Side-chain changes in a nanobody designed against an anti-sigma factor antagonist

The target is an anti-sigma factor antagonist from Streptosporangiaceae: MTTPLEISVSEHKTVTVITLAGELDIATGDMVRSVVKELVGEGRTRVVIDASPLRFCDASGLEALLDSRAYILSVGGSLRLAGVHGVLALVLDVTGLRDLFVINKTPAESVTALSVTRQLSVV

The starting binder is a nanobody (VHH): EVQLVESGGGVVQPGRSLRLSCAASGFTISYFGMHWVRQAPGKGLEWIGNILSRRNIKYNPSLKSLVTISRDDSTNTLYLQMNSLRAEDTAIYYCARGHYSARSGRLDETLSSWGKGTLVTVSS

Modelled complex:
Amino acid sequence: MTTPLEISVSEHKTVTVITLAGELDIATGDMVRSVVKELVGEGRTRVVIDASPLRFCDASGLEALLDSRAYILSVGGSLRLAGVHGVLALVLDVTGLRDLFVINKTPAESVTALSVTRQLSVV
Amino acid sequence: EVQLVESGGGVVQPGRSLRLSCAASGFTISYFGMHWVRQAPGKGLEWIGNILSRRNIKYNPSLKSLVTISRDDSTNTLYLQMNSLRAEDTAIYYCARGHYSARSGRLDETLSSWGKGTLVTVSS
Repeated sequence: MTTPLEISVSEHKTVTVITLAGELDIATGDMVRSVVKELVGEGRTRVVIDASPLRFCDASGLEALLDSRAYILSVGGSLRLAGVHGVLALVLDVTGLRDLFVINKTPAESVTALSVTRQLSVV
Repeated sequence: EVQLVESGGGVVQPGRSLRLSCAASGFTISYFGMHWVRQAPGKGLEWIGNILSRRNIKYNPSLKSLVTISRDDSTNTLYLQMNSLRAEDTAIYYCARGHYSARSGRLDETLSSWGKGTLVTVSS
């Protein structure tokens, strides 16, 4: 049994990485929304979505990412995209919506950025 | 559910201007390519133009001087301004949502959701 989208969730201390492998469309976009809703309900609001293994994305798939972004932001969380190349890059470029997201080249860079605690100065 | 409802059609005299509206519901208009298409009586569909973003608006070259496409993101509404109307502009005017997709470095678009249309009749 195979699904058109495989979603992997991994924890990196306070940062959660969601990896999207396969096809992101209207049906599988609901899977992403559900995973994000579950994470937020568990208090996991520092999220990286790694799109490097995506092979297909359409307008409905992008809408799912935008909805997930809006939901995470509404609870004071942070969302970053990583692995934005190939199909997701094409869709973001044609829509002019790239600037709505904070994007890092790799998921490791996104994890680092969300894991940084501002160092307080010791007097 | 995705819905598109055109309005603003009617009978107008030649030389006048008319603005059509397309109210969108069930999706955020700024996330998609939005198109205007018309069909004159007994003719095929004629693409008027689209808006993909505020900085990416394209027109059918034969209509470019007569039409302006815009949108209002706060009201989720697409507009078509038509000027200097002629009898040949008599048509049903449709708005349509562009559904774009990408696979293997290729971007495609289809007009997957359409409104019912609004009739514009240009006559003396």

The site combines loop and helical surfaces. The target's loop residues Arg55 to Asp58, together with Glu23, offer charges, exposed backbone and the ring of Phe56. One helical stretch presents Ala59, Glu63 and Leu66, and another forms a largely nonpolar patch from Val87, Leu90, Val91, Val94 and Thr95.

Of the nanobody's three binding loops, CDR3 runs along target residues 56 to 59 and reaches the nonpolar patch, CDR1 lies by Glu63 and Leu66, and CDR2 meets Val94. Numbering is sequential along each chain and follows no antibody scheme. Every structure and outcome described here is computed, and none rests on a binding measurement.

Mutant 1. S30N and Y31R alter CDR1, where Ser30 grazes the target's Leu97 and Tyr31 rests against its Leu66 and Leu97. Predicted binding is much weaker than for the starting design, which is retained. The mutant cannot be placed reliably on the target, so its contacts are unknown. Trading an aromatic ring for a charged group beside two leucines is a plausible cost, although S30N may contribute.

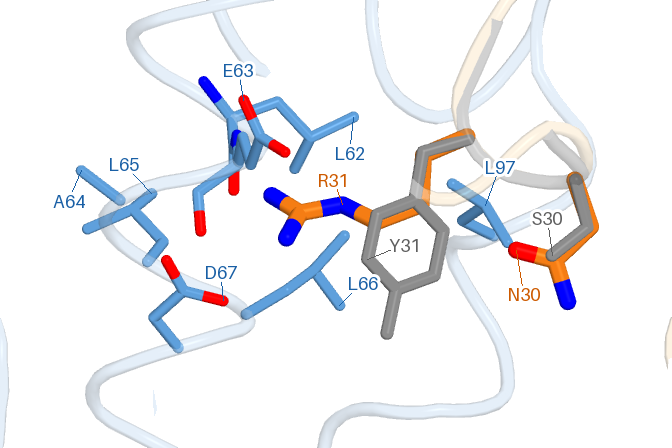
Y31R and S30N are overlaid on the earlier pose, with old side chains gray, new ones orange and target residues, including Glu63, Leu66 and Leu97, blue. In every panel, a dashed line is a polar contact in that particular model; some don't hold up in repeat predictions, and the text doesn't count them.

Mutant 2. S53G in CDR2 and G105E in CDR3 change residues that only brush the target, at Thr95 and Leu90 respectively. The pair ranks far worse than the start and yields no dependable complex. Such light contacts explain little, though a carboxylate may be poorly suited to the edge of the nonpolar patch.

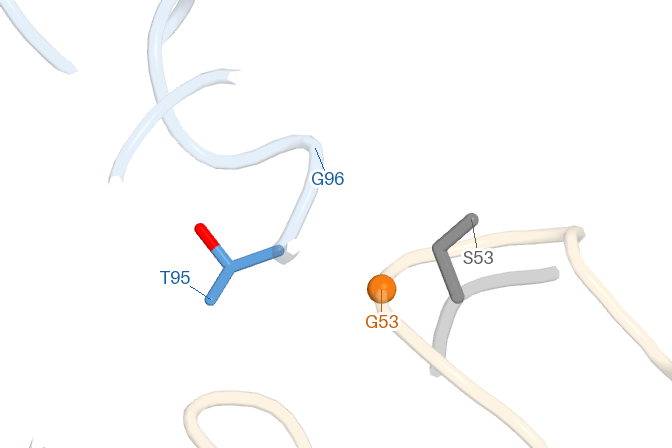
S53G is overlaid on the earlier pose beside target Thr95 and Gly96.

Mutant 3. Y100W and R103L both fall in CDR3. Tyr100 forms a backbone hydrogen bond with the target's Ala59 and nestles among Ala59, Val91, Val94 and Thr95, while Arg103 makes a salt bridge to target Glu23 and leans on Phe56. Computed binding goes down sharply, leaving the binding mode uncertain. Leucine cannot form the salt bridge, and tryptophan may be too bulky for the space that tyrosine fills.

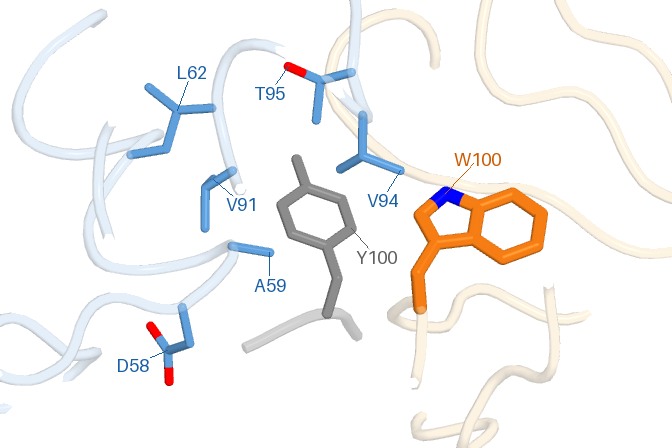
Y100W is shown on the earlier pose among target Ala59, Val91, Val94 and Thr95.

Mutant 4. R103Y replaces the arginine that meets target Glu23 and Phe56, and S104Q lengthens a residue in faint contact with target Arg55 and Val87. Predicted binding is reduced, and the start remains the best design so far. No trustworthy structure emerges. Tyrosine could in principle lie against Phe56, but it lacks the positive charge that complements Glu23.

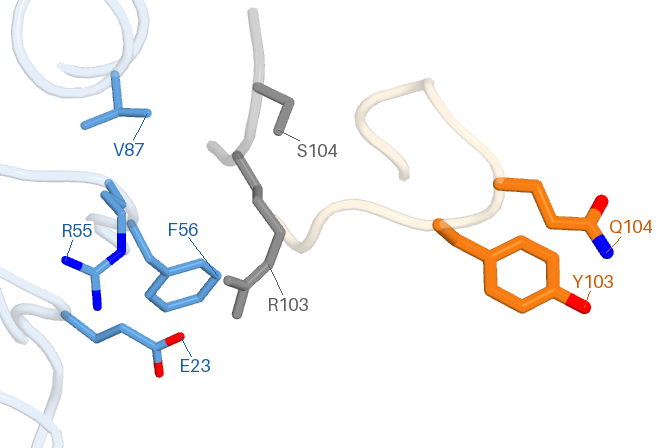
R103Y and S104Q are overlaid on the earlier pose near target Glu23, Arg55, Phe56 and Val87.

Mutant 5. S101L and A102W enlarge two small CDR3 residues. Ser101 sits against the target's Phe56 and Asp58, and Ala102 touches its Val87 and Leu90 while bonding backbone to backbone with Cys57. The mutations are predicted to diminish binding greatly, and no clear placement results. Where two main chains approach this closely, extra bulk probably forces them apart.

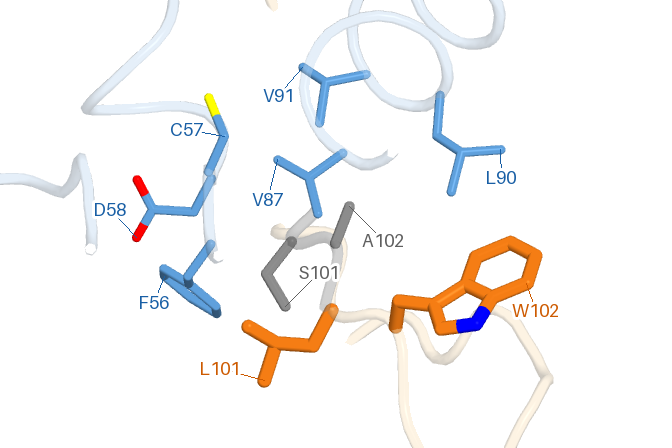
S101L and A102W appear on the earlier pose with target Phe56, Cys57, Asp58, Val87 and Leu90.

Mutant 6. T28R and G105N lie at the rim of the interface, where Thr28 skims the target's Glu63 and Gly105 its Leu90. Predicted binding is improved, and both mutations are carried forward. Arg28 holds no lasting contact with the target, and Asn105 still only skims Leu90, so the contacts do not explain the gain.

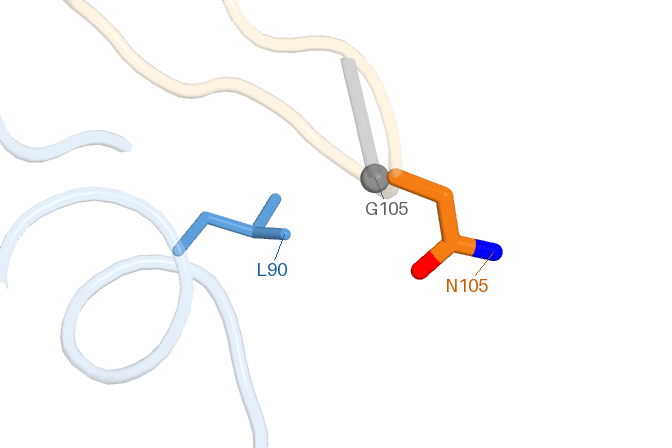
G105N is shown beside target Leu90.

Mutant 7. F32Y adds a hydroxyl to a ring that lies against the target's Ala59 and Glu63, and S53G removes a side chain from a residue just touching its Thr95. This mutant ranks better than mutant 6 and becomes the best design so far. Tyr32 keeps the ring contacts and adds a hydrogen bond to Glu63. In CDR2, Arg54 gains a backbone hydrogen bond with target Thr95, and Leu52 settles back against target Val94. Either new bond could help, and glycine may let CDR2 adjust. That S53G is accepted here casts suspicion on G105E in mutant 2.

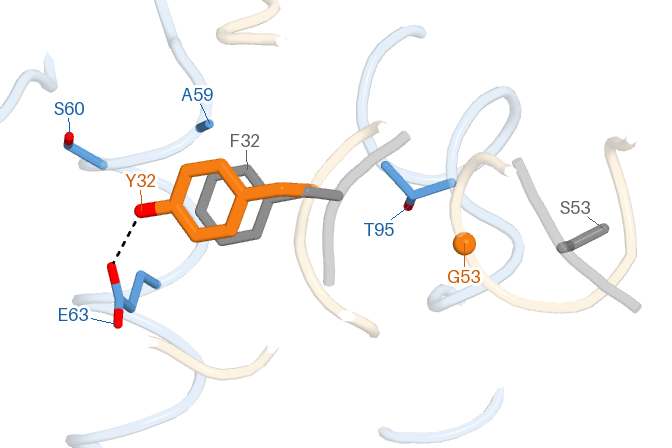
F32Y and S53G are shown with target Ala59, Ser60, Glu63 and Thr95.

Mutant 8. R103P and S104G replace the arginine paired with target Glu23 and Phe56 and the serine that grazes target Arg55, Gly86 and Val87. Predicted binding is far weaker than for mutant 7, with no reliable model of the complex. Besides removing the charge, setting a rigid proline beside a flexible glycine may reshape CDR3.

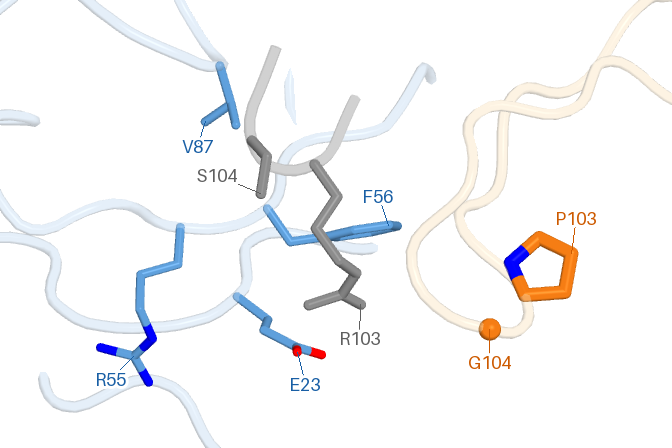
R103P and S104G are overlaid on the earlier pose by target Glu23, Arg55, Phe56 and Val87.

Mutant 9. Y31R is combined with S101P. In the best design so far, Tyr31 rests on the target's Glu63 and Leu66, and Ser101 on its Phe56 and Asp58. Computed binding goes down steeply, and the new contacts cannot be assigned. The missing ring could be responsible, as could a proline that distorts the backbone between the binder's hydrogen-bonded residues 100 and 102.

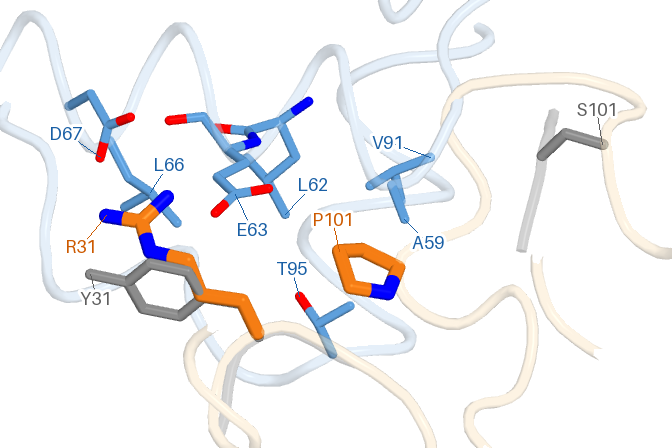
Y31R and S101P appear on the earlier pose with target Ala59, Glu63, Leu66 and Val91.

Mutant 10. Y100H and S101W change neighbors in CDR3. Tyr100 contacts the target's Asp58, Ala59, Val91 and Thr95, with its backbone bond to Ala59, and Ser101 adjoins target Phe56 and Asp58. The mutant ranks far worse and has no well-defined position on the target. The smaller, more polar histidine may cover the nonpolar surface poorly, while tryptophan may crowd the target's loop.

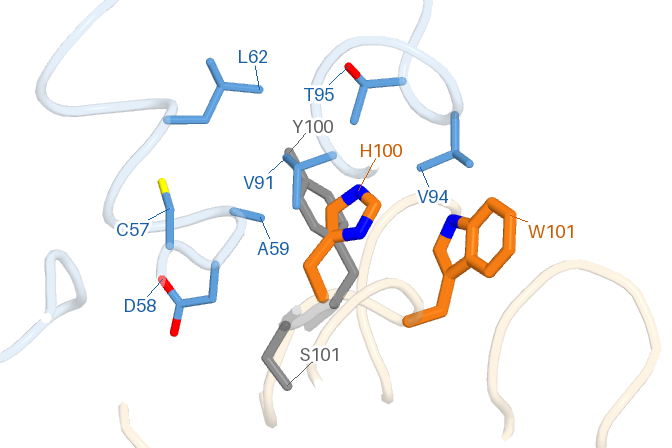
Y100H and S101W are shown near target Asp58, Ala59, Val91 and Thr95.

Mutant 11. Y32F removes the hydroxyl that bonds to target Glu63, and R103N puts a short amide in place of the arginine that reaches target Glu23 and Phe56. Predicted binding is greatly reduced, and the geometry is unresolved. Since the starting design forms an interface with phenylalanine at position 32, losing the arginine seems the larger cost, though the two effects are not separated.

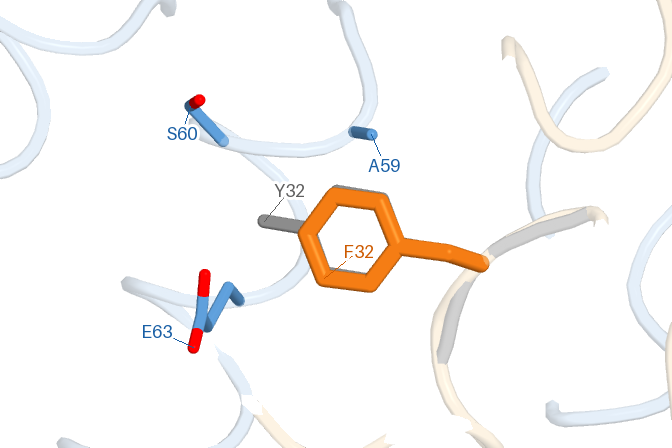
Y32F is overlaid on the earlier pose beside target Ala59, Ser60 and Glu63.

Mutant 12. L52F and G53S alter CDR2, where Leu52 lies against the target's Val94 and Gly53 brushes its Thr95. The pair is predicted to boost binding over mutant 7, and both mutations are kept. Phe52 spans Val94 and Thr95, while the restored Ser53 lightly touches target Thr95 and Gly96. The backbone bond from binder Arg54 to Thr95 disappears, so the broader coverage by the ring may more than repay that loss.

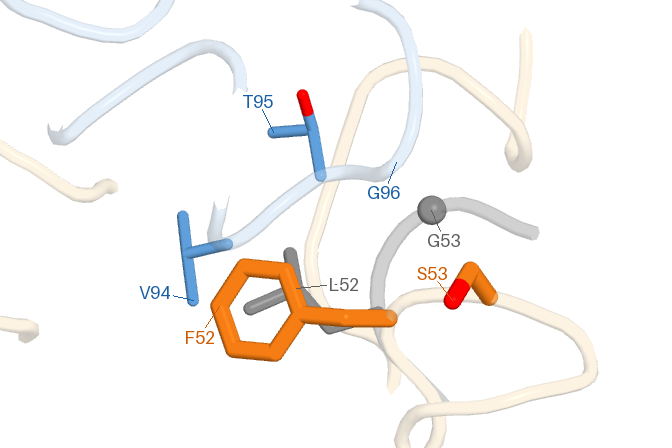
L52F and G53S are shown against target Val94, Thr95 and Gly96.

Mutant 13. F52I replaces the ring lying on target Val94 and Thr95. A102G removes the methyl group of a residue that meets target Val87 and Leu90 and bonds to the backbone of Cys57. Predicted binding is much weaker than for mutant 12, and no convincing complex forms in the model. Both mutations shed nonpolar surface, and glycine may also loosen the backbone pairing.

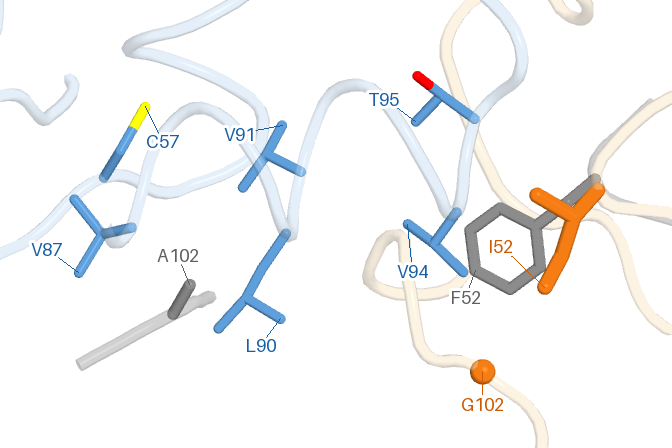
F52I and A102G appear on the earlier pose with target Cys57, Val87, Leu90, Val94 and Thr95.

Mutant 14. Y31R and N105D introduce charges where Tyr31 meets the target's Glu63 and Leu66 and where Asn105 grazes its Leu90. This combination ranks far worse, without a dependable structure. Y31R has now fared badly with three different partners, which suggests that a possible attraction to Glu63 is no substitute for a ring. Asp105 may add a penalty like that suspected for glutamate in mutant 2.

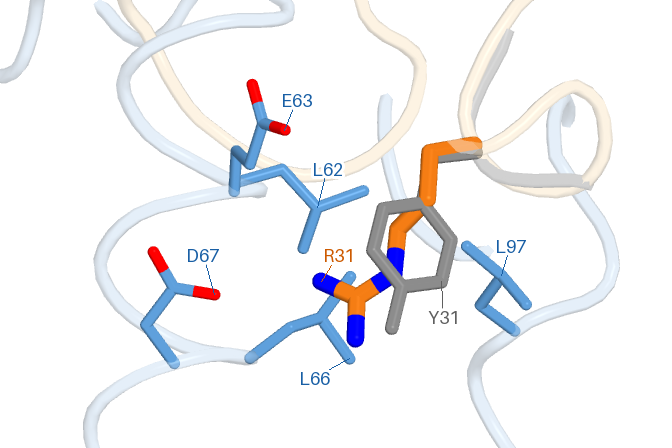
Y31R is overlaid on the earlier pose near target Glu63, Leu66, Asp67 and Leu97.

Mutant 15. S30R places an arginine where Ser30 just reaches target Thr95 and Leu97, and R103G removes the one that engages target Glu23 and Phe56. Computed binding goes down by a wide margin, and the placement is uncertain. The binder's net charge is unchanged, which suggests that the location of the arginine matters more than the total charge.

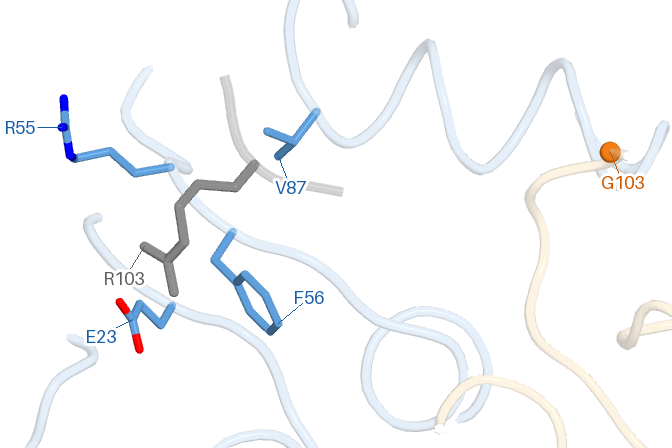
R103G is shown on the earlier pose with target Glu23, Arg55 and Phe56.

Mutant 16. Y31W enlarges the ring on target Glu63 and Leu66, and L107F changes a CDR3 leucine that contacts target Leu90, Val91 and Val94. Predicted binding is stronger than for mutant 12, making this the best design so far. Trp31 retains both partners and extends to target Leu97. Phe107 covers Leu90 and Val94 but no longer Val91. Broad aromatic faces probably suit these nonpolar surfaces, although neither mutation can be credited alone.

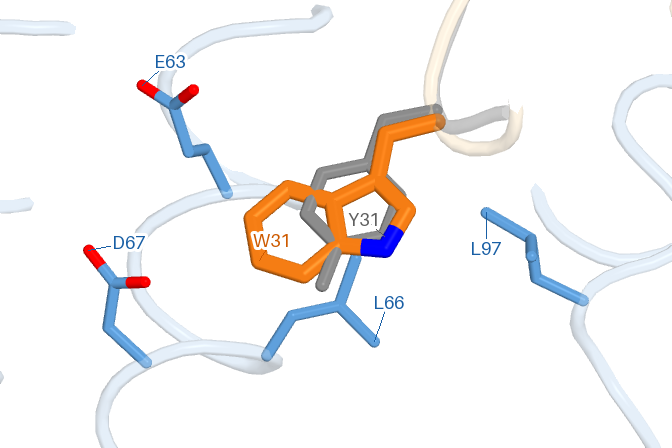
Y31W is shown with target Glu63, Leu66, Asp67 and Leu97.

Mutant 17. S30W and Y32W flank the binder's Trp31. Ser30 has only a glancing contact with target Thr95 and Leu97, whereas Tyr32 sits on target Ala59 and hydrogen-bonds to Glu63. Predicted binding is greatly reduced relative to mutant 16. Trp30 merely grazes Leu97, and Trp32 rests on target Ala59 and Ser60 without the bond to Glu63. The binder's Phe52 and His99 also lose their contacts with target Val94 and Ala59, respectively, suggesting that the added bulk shifts the nanobody.

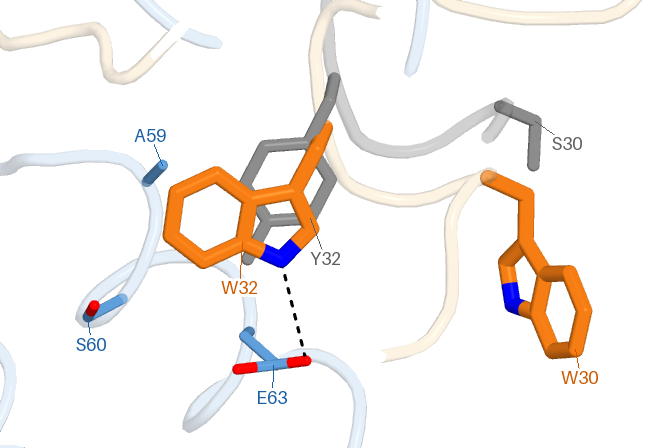
S30W and Y32W are shown with target Ala59, Ser60 and Glu63.

The best design overall is mutant 16, which ranks far better than the start and differs from it by T28R, Y31W, F32Y, L52F, G105N and L107F.

Its sequence is: EVQLVESGGGVVQPGRSLRLSCAASGFRISWYGMHWVRQAPGKGLEWIGNIFSRRNIKYNPSLKSLVTISRDDSTNTLYLQMNSLRAEDTAIYYCARGHYSARSNRFDETLSSWGKGTLVTVSS

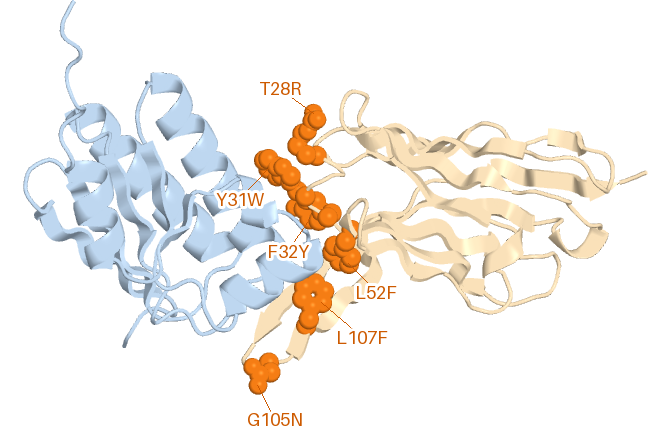
The whole final complex is shown with the target pale blue, the binder pale orange and the side chains that differ from the start as orange spheres.

The confidently predicted interface of this design centers on CDR3. The binder's His99 hydrogen-bonds to target Asp58, its Tyr100 and Ala102 pair with the backbone of target Ala59 and Cys57, and its Arg103 bridges to target Glu23 while lying against Phe56. The predictions favor keeping tyrosine at 100, the small serine and alanine at 101 and 102, and arginine at 103. Every mutant that alters this stretch ranks worse, though each carries two mutations.

Around that core, the predictions favor aromatic side chains matched to the local surface: tryptophan at 31 for the target's Leu66 and Leu97, tyrosine at 32 for a hydrogen bond to its Glu63, and phenylalanines at 52 and 107 for the patch around its Val94, whose backbone also bonds to binder Asn56. They disfavor designs with arginine at 31, an acidic residue at 105, tryptophans at both 30 and 32, or bulky residues, proline or glycine introduced within positions 101 to 103.